Student: A tyrosine on one of the target's loops is touched by side chains from several parts of the binder. That target is a TfoX N-terminal domain-containing protein from a Cytophagales bacterium, possibly just one domain of it, and the binder is a 90-residue minibinder.

The target sequence is MAKDPSTIPPEKIALYQKLLATDDRLEMKGKKFRYTSLNGHMFTYLDPTGTLGIRMSKEDQKAFGEQYGSEPFIQYNSVMRDYVKVPAGLFEDTETLAPWLQKSYEHIASLKPKPTTKKKN

The binder starts as SKILESILNFVMNLSEDEMAAIMDKLYEKYGKDPKEAMKEAGISDEQMEKIMDELSKMIEEEMGDEATDMQKPFFMFLGLLYIAIQLKNQ

The two are predicted to dock like this:
């Protein structure tokens, strides 16, 4: 039987919940994978294997890569160009990672909202 | 491949929030990754690479650098799911 990709490792879900709890504005969505979004823009993504990606400005991507590595965040063989892949060690370090998430949120908040179909675009 | 072109057009009209929600529900409904379903149907690793390359070329030709980060993986997911369903119906 093929592995069920819907089962995110519980310890990764706990780390993700801890990270998101650093900011009251964040709401975890999804079930088989988890994500956050603002105004129609997804900006964090926890895939079924427990790998975390965070969308950042180009400037912050560069700074992040210089400190923590530049491995691409890949989903279905597609590079998610604006996302950094969070190394497992950093994912375990909520205090260090939370400021990067904060900058990500502010970057996403600066973008033009992309309404959903429910908002009758 | 009119169906794949229709899927591509569908993807182009969604927000990332909508794409994520749809992908999550389809994952739940079908219970497995489309890539795994295709492998169970007998698609070799080599055939899989060719299929994924063809799908990637379709979205690159249509959108190029304008594709949002979720559009490509979502199109790949839907394209593979469609093909897996077609193989099951054979």
């Amino acid at each position: 039987m093929a592995k069920d990709p819907s089962t995110i490792p519980p310890e990764k879900i706990a780390l993700y919940q801890k990270l998101l709890a650093t900011d009251d504005r964040l709401e975890m969505k999804g079930k088989k994978f988890r994500y956050t979004s603002l105004n129609g823009h997804m900006f964090t993504y926890l895939d079924p294997t427990g790998t975390l990606g965070i969308r950042m400005s180009k400037e912050d991507q560069k700074a992040f890569g210089e400190q923590y590595g530049s491995e691409p965040f890949i989903q279905y063989n597609s590079v998610m160009r604006d996302y950094v892949k969070v190394p497992a060690g950093l994912f375990e370090d909520t205090e260090t990672l939370a400021p990067w998430l904060q900058k990500s949120y502010e970057h996403i908040a600066s973008l033009k909202p992309k309404p959903t179909t429910k908002k009758k675009n | 491949s009119k169906i794949l072109e229709s899927i591509l057009n569908f993807v182009m009209n969604l927000s990332e929030d909508e794409m994520a929600a749809i992908m999550d529900k389809l994952y739940e409904k079908y219970g497995k990754d489309p890539k795994e379903a295709m492998k169970e149907a007998g698609i070799s690793d080599e055939q899989m690479e060719k299929i994924m390359d063809e799908l990637s070329k379709m979205i690159e030709e249509e959108m190029g650098d304008e594709a949002t980060d979720m559009q490509k993986p979502f199109f790949m997911f839907l394209g593979l799911l469609y093909i897996a369903i077609q193989l099951k119906n054979q």

Tutor: That tyrosine is target Y76, which meets binder helices 2 to 5. Every structure here is a computed prediction, and every effect comes from assessing that modelled interface, not from measurement.

Student: With the starting design as the current lead, what does D24P do?

Tutor: Binder D24, in helix 2, touches target G30, K31 and F33 and hydrogen-bonds to the backbone of K31 and K32. The predicted effect is strongly negative, and the mutant cannot be placed reliably. Proline cannot make those bonds and probably distorts the helix.

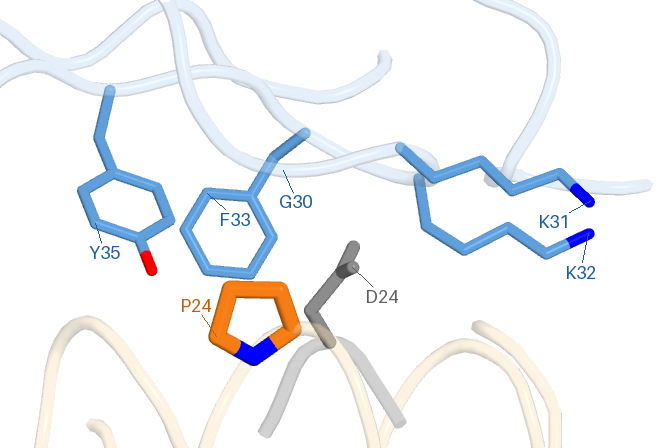
D24P laid onto the earlier pose near target K31, K32 and F33, with the old side chain gray, the new one orange and target residues blue. Dashes in these pictures mark polar contacts in a single prediction; the discussion ignores those that don't recur across predictions.

Student: What about E16K, in the same helix?

Tutor: Binder E16 rests on target M42, hydrogen-bonds to its backbone and forms a salt bridge with target R55. Predicted affinity falls steeply, again without a dependable binding geometry. Lysine cannot accept a hydrogen bond and likely puts positive charge too near R55.

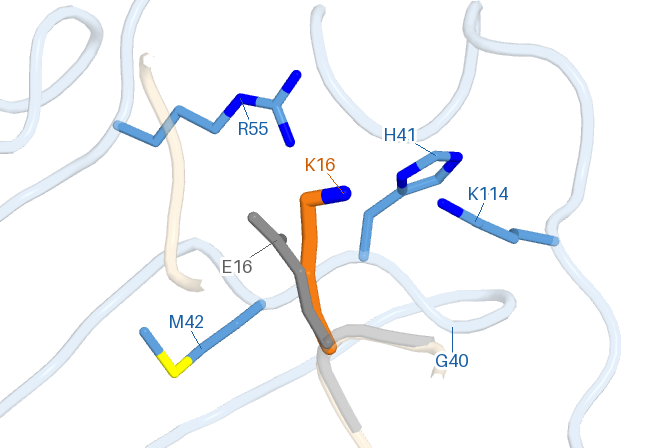
E16K laid onto the earlier pose near target M42 and R55.

Student: And K72R, in helix 5?

Tutor: Binder K72 sits near the similarly charged target R81. Predicted affinity hardly moves. Arginine reaches target S78, but any repulsion from R81 presumably remains.

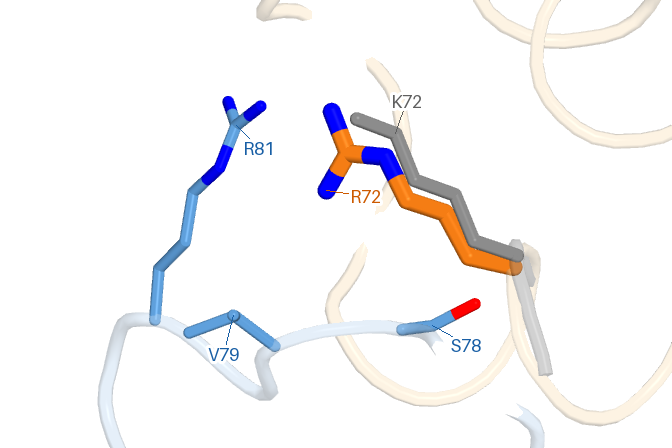
K72R with target S78, V79 and R81.

Student: How does A20M fare?

Tutor: Binder A20, in helix 2, lies against target F33 and Y35. Predicted affinity increases, and this mutant becomes the current lead. Methionine keeps both partners and extends to target M42 and Y45. Its flexible, nonpolar chain seems to fill space that alanine leaves empty. Binder D17 also gains a hydrogen bond to target Y35, though a few neighbouring contacts lapse.

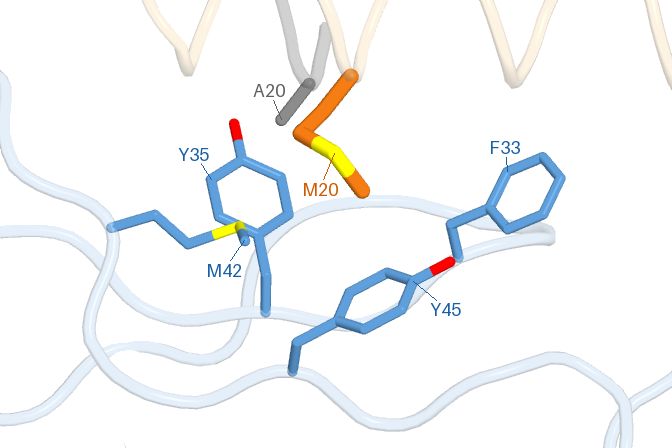
A20M with target F33, Y35, M42 and Y45.

Student: What happens with S15N?

Tutor: Binder S15, in the loop before helix 2, has no consistent partner. The mutant is a better predicted binder, so S15N joins A20M in the current lead. Asparagine touches target G40 and K114, hydrogen-bonding to the K114 backbone and to T116, while binder E16 gains a backbone bond with target G40. The longer polar group probably bridges a gap serine cannot.

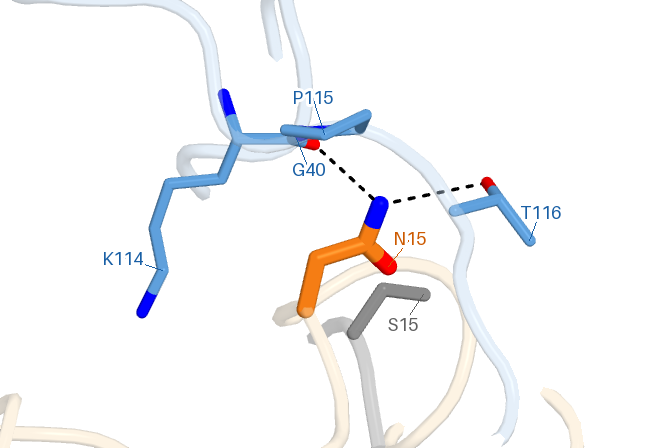
S15N with target G40, K114 and T116.

Student: What about M70K, in helix 5?

Tutor: Binder M70 leans on target M42. This mutant is expected to be a much weaker binder. Lysine lies against target R55 instead, and binder D69 loses its bonds to the backbone of target R81 and D82. Repulsion between the positive charges may unsettle this region.

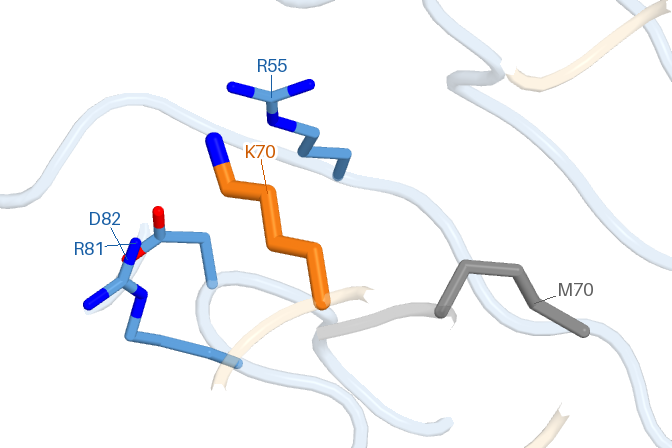
M70K near target R55, R81 and D82, with the old binder laid onto the new pose.

Student: Suppose E28Q and K72H come together?

Tutor: In the current lead, binder E28 on helix 2 has no regular contact, and K72 is still near target R81. Predicted affinity decreases sharply. Glutamine finds no partner, histidine meets target M42 and M80, and the binder shifts, losing the hydrogen bond from its D33 to target Y76. That rearrangement may be the cost, but neither edit can be singled out.

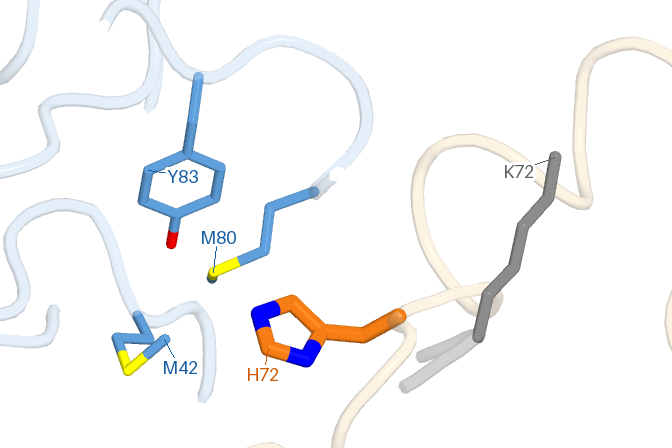
K72H near target M42, M80 and Y83, with the old binder laid onto the new pose.

Student: What does N13L do in helix 1?

Tutor: Binder N13 only grazes target T117. The predicted effect is neutral. The leucine makes a backbone hydrogen bond to T117, but such a peripheral contact apparently matters little.

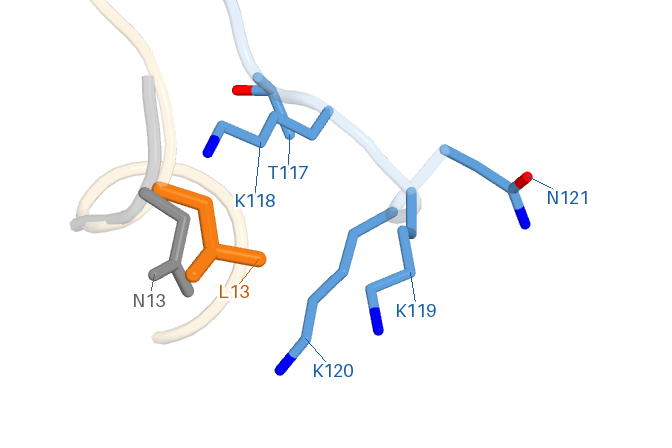
N13L beside the target's tail, T117 to N121.

Student: And E16R?

Tutor: Binder E16 now bonds to the backbones of target G40 and M42 and rests on M42. The mutant is a far poorer predicted binder. Arginine loses these contacts and approaches the positive target K114, which binder N15 no longer holds. Together with E16K, this suggests that a long, positive side chain does not suit the spot.

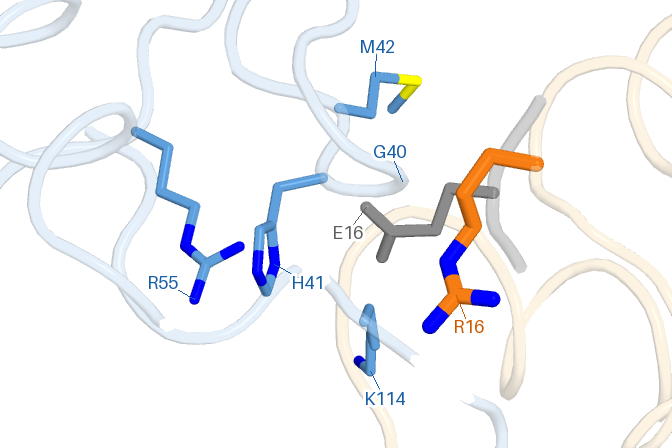
E16R with target G40, M42, R55 and K114.

Student: How about E16S with D69S?

Tutor: Binder E16 has those same contacts. Binder D69, in the loop before helix 5, touches target M80 through Y83 and hydrogen-bonds to the backbone of R81 and D82. Predicted affinity falls. S16 still bonds to target G40 and M42 and adds H41, whereas S69 keeps only target Y83. Losing the D69 bonds is a plausible cause, though the edits are not separated.

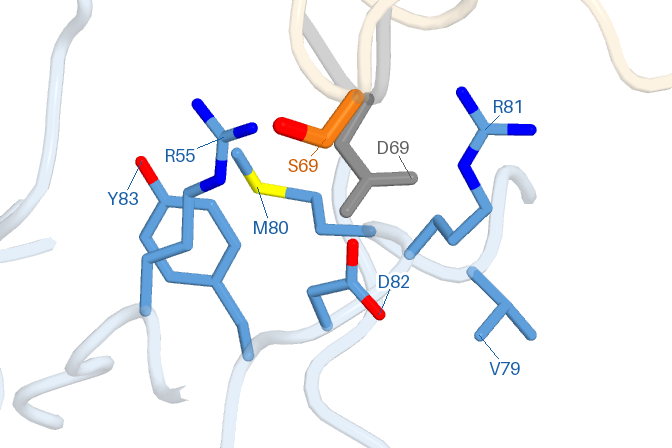
D69S with target M80, R81, D82 and Y83.

Student: What of D24E with M52R?

Tutor: Binder D24 hydrogen-bonds to the backbone of target K31, K32 and F33, and binder M52, in helix 4, lies against target Y76 and N77. The predicted effect is negative, and large. Glutamate preserves the backbone bonds, but arginine leaves Y76 and only brushes N77. Binder P73 loses target Y76 too. Poorer packing around the tyrosine may be responsible, although D24E cannot be excluded.

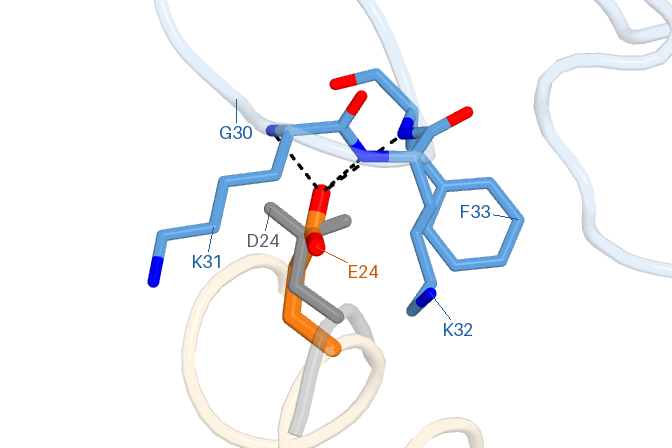
D24E with target K31, K32 and F33.

Student: And E16D with M76N?

Tutor: Binder E16 holds target G40 and M42, while binder M76, in helix 5, rests against target Y76. Predicted affinity rises, and both edits enter the current lead. Aspartate keeps the charge and backbone bonds and also touches target H41. Asparagine hydrogen-bonds to the backbone of target Y76 and to S78. A snugger fit at 16, the new polar bonds at 76, or both could explain the gain.

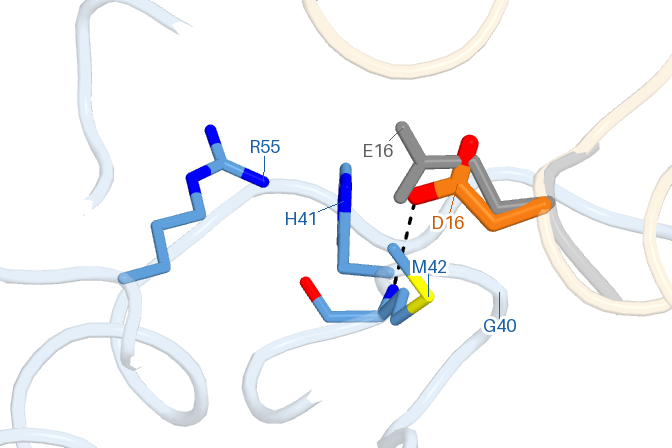
E16D with target G40, H41, M42 and R55.

Student: What comes of N13L with M70E?

Tutor: Binder N13 skims target T117, and M70 touches target M42. Predicted affinity stays about level. Leucine also just skims T117. Glutamate keeps M42, forms a salt bridge with target R55 and hydrogen-bonds to target Y83, but binder D65 loses its salt bridge with target R81. The gains and loss may cancel.

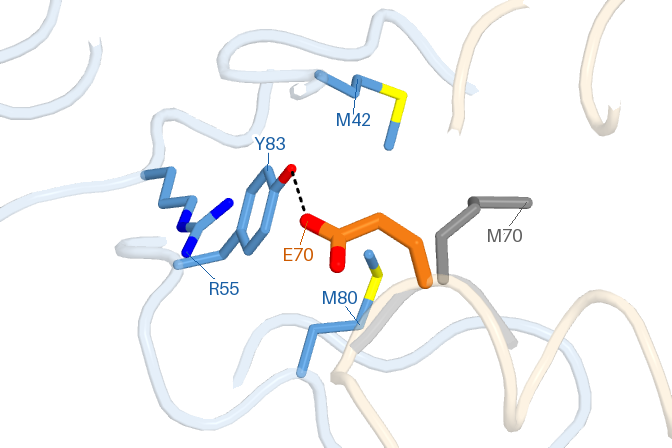
M70E with target M42, R55 and Y83.

Student: And N13L with Y27W?

Tutor: Binder N13 is marginal as before, and Y27, in helix 2, sits against target K32 and F33. The mutant is a comparable predicted binder. Leucine stays at the fringe, while tryptophan keeps both partners and adds target P48. Either aromatic ring seems adequate.

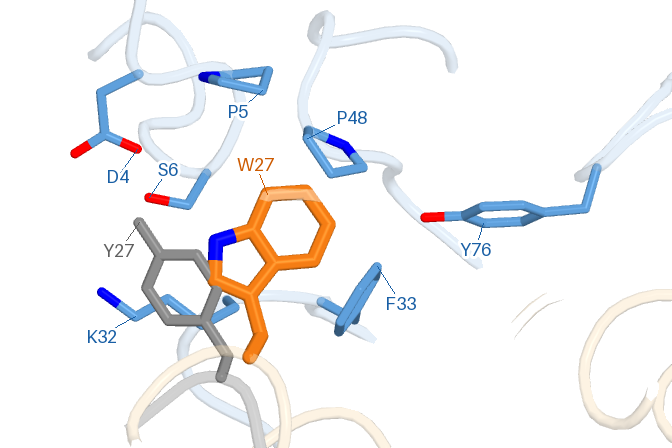
Y27W with target K32, F33 and P48.

Student: What about N13L alone on the current lead?

Tutor: Binder N13 has only its faint contact with target T117. Predicted affinity is essentially unchanged. Leucine makes no more of that contact, probably having little surface to bury against.

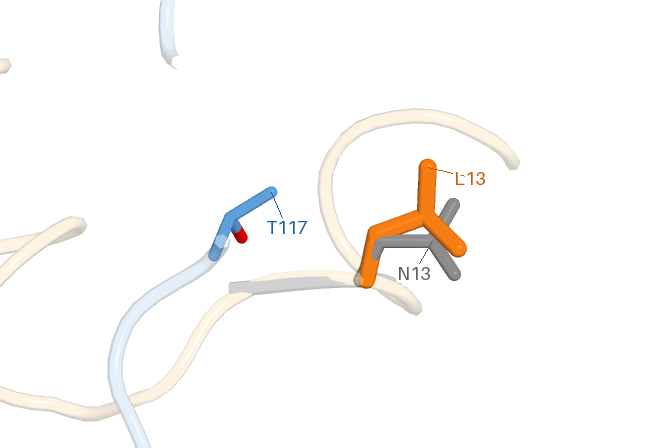
N13L with target T117.

Student: How does P73A fare?

Tutor: Binder P73, in helix 5, touches target Q75, Y76 and S78. The predicted effect is negligible. Alanine keeps only Q75, but binder D69 gains contacts with target S78 and V79 while losing its bond to target D82. Neighbours appear to adjust and compensate.

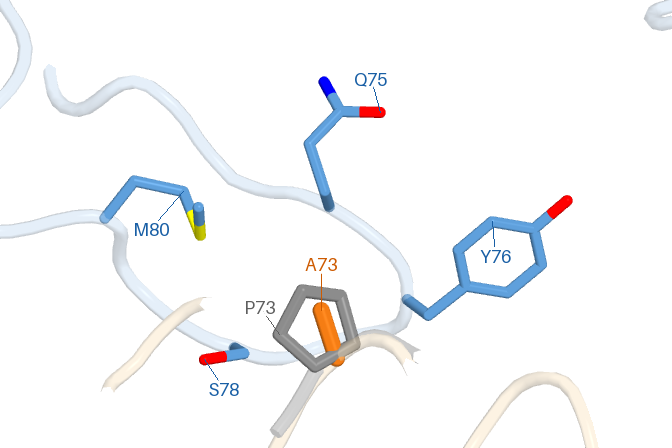
P73A with target Q75, Y76 and S78.

Student: And M70E by itself?

Tutor: Binder M70 starts against target M42. The mutant is expected to bind about as well as the current lead. Glutamate again engages target R55 and Y83 as binder D65 lets go of target R81. Compared with lysine, negative charge seems tolerable beside R55, without bringing a net gain.

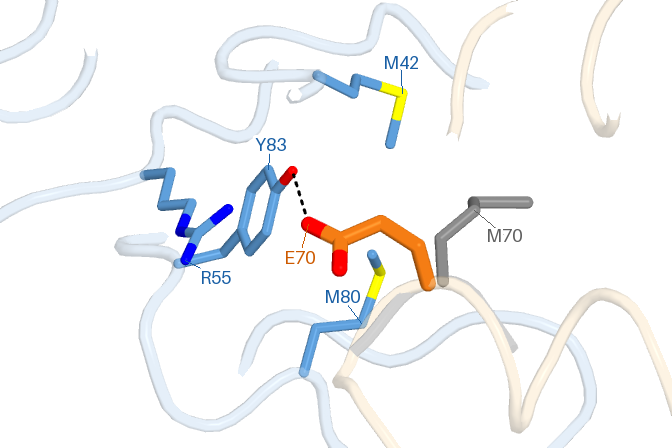
M70E with target M42, R55, M80 and Y83.

Student: What if M70E and P73A are combined?

Tutor: Binder M70 touches target M42, and P73 touches target Q75, Y76 and S78. Predicted affinity holds steady. Glutamate now meets target M80 and hydrogen-bonds to Y83, without the R55 salt bridge, and alanine retains only Q75. This region seems to accept several arrangements about equally.

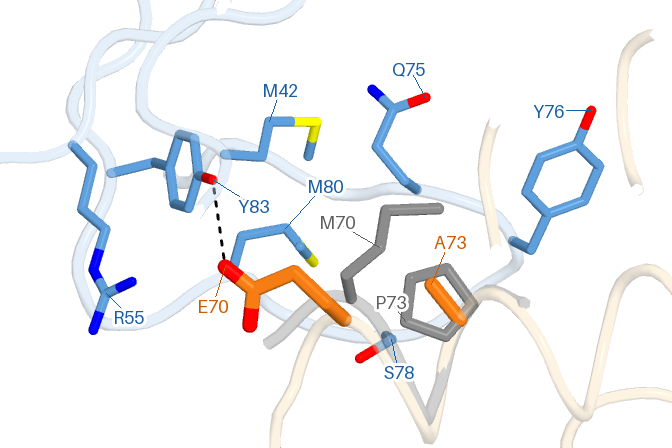
M70E and P73A with target R55, Q75, Y76, M80 and Y83.

Student: What about D33N with M70E?

Tutor: Binder D33, in the loop after helix 2, touches and hydrogen-bonds to target Y76, while M70 rests on target M42. Predicted affinity falls a long way. Glutamate engages target R55 and Y83, but asparagine scarcely reaches Y76, and binder P73 loses that tyrosine too. Since M70E alone is neutral, D33N is the likely cause. A charged carboxylate probably accepts the tyrosine's hydrogen bond better than a neutral amide does.

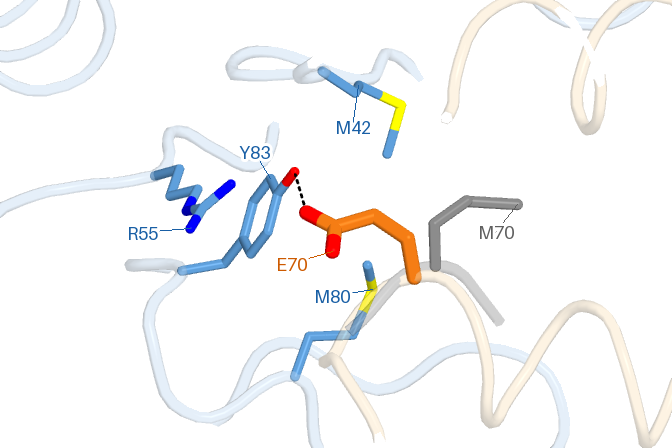
M70E with target M42, R55 and Y83.

Student: Which design is best overall?

Tutor: The one carrying S15N, E16D, A20M and M76N. It is a far better predicted binder than the start, and its interface is modelled with confidence.

Its sequence is SKILESILNFVMNLNDDEMMAIMDKLYEKYGKDPKEAMKEAGISDEQMEKIMDELSKMIEEEMGDEATDMQKPFFNFLGLLYIAIQLKNQ

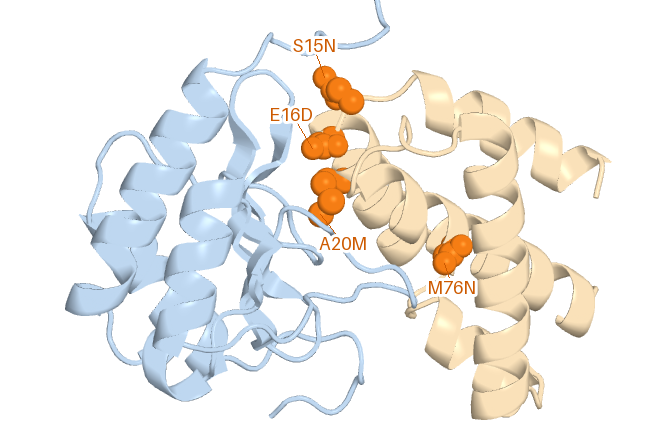
The whole final complex, with the target pale blue, the binder pale orange and the side chains that differ from the start as orange spheres.

Student: So what does this target want from a binder?

Tutor: The predictions favor a nonpolar core surrounded by short polar side chains, many of which bond to the target's backbone. Methionine at binder 20 covers target F33, Y35, M42 and Y45, with an aromatic at binder 27 alongside. Asparagine at binder 15 reaches target K114, and acidic residues at binder 16, 24 and 69 hold the backbone at target M42, K31 to F33, and R81 to D82, respectively.

Around target Y76, they favor aspartate at binder 33 and probably methionine at 52. Asparagine at binder 76 also fits, though its benefit is seen only together with E16D. Binder positions 13 and 73 tolerate the replacements tried, and 70 accepts methionine or glutamate.

The predictions argue against positive charge at binder 16 or 70, proline at 24 within helix 2, and edits that give up the hydrogen bond between binder D33 and target Y76.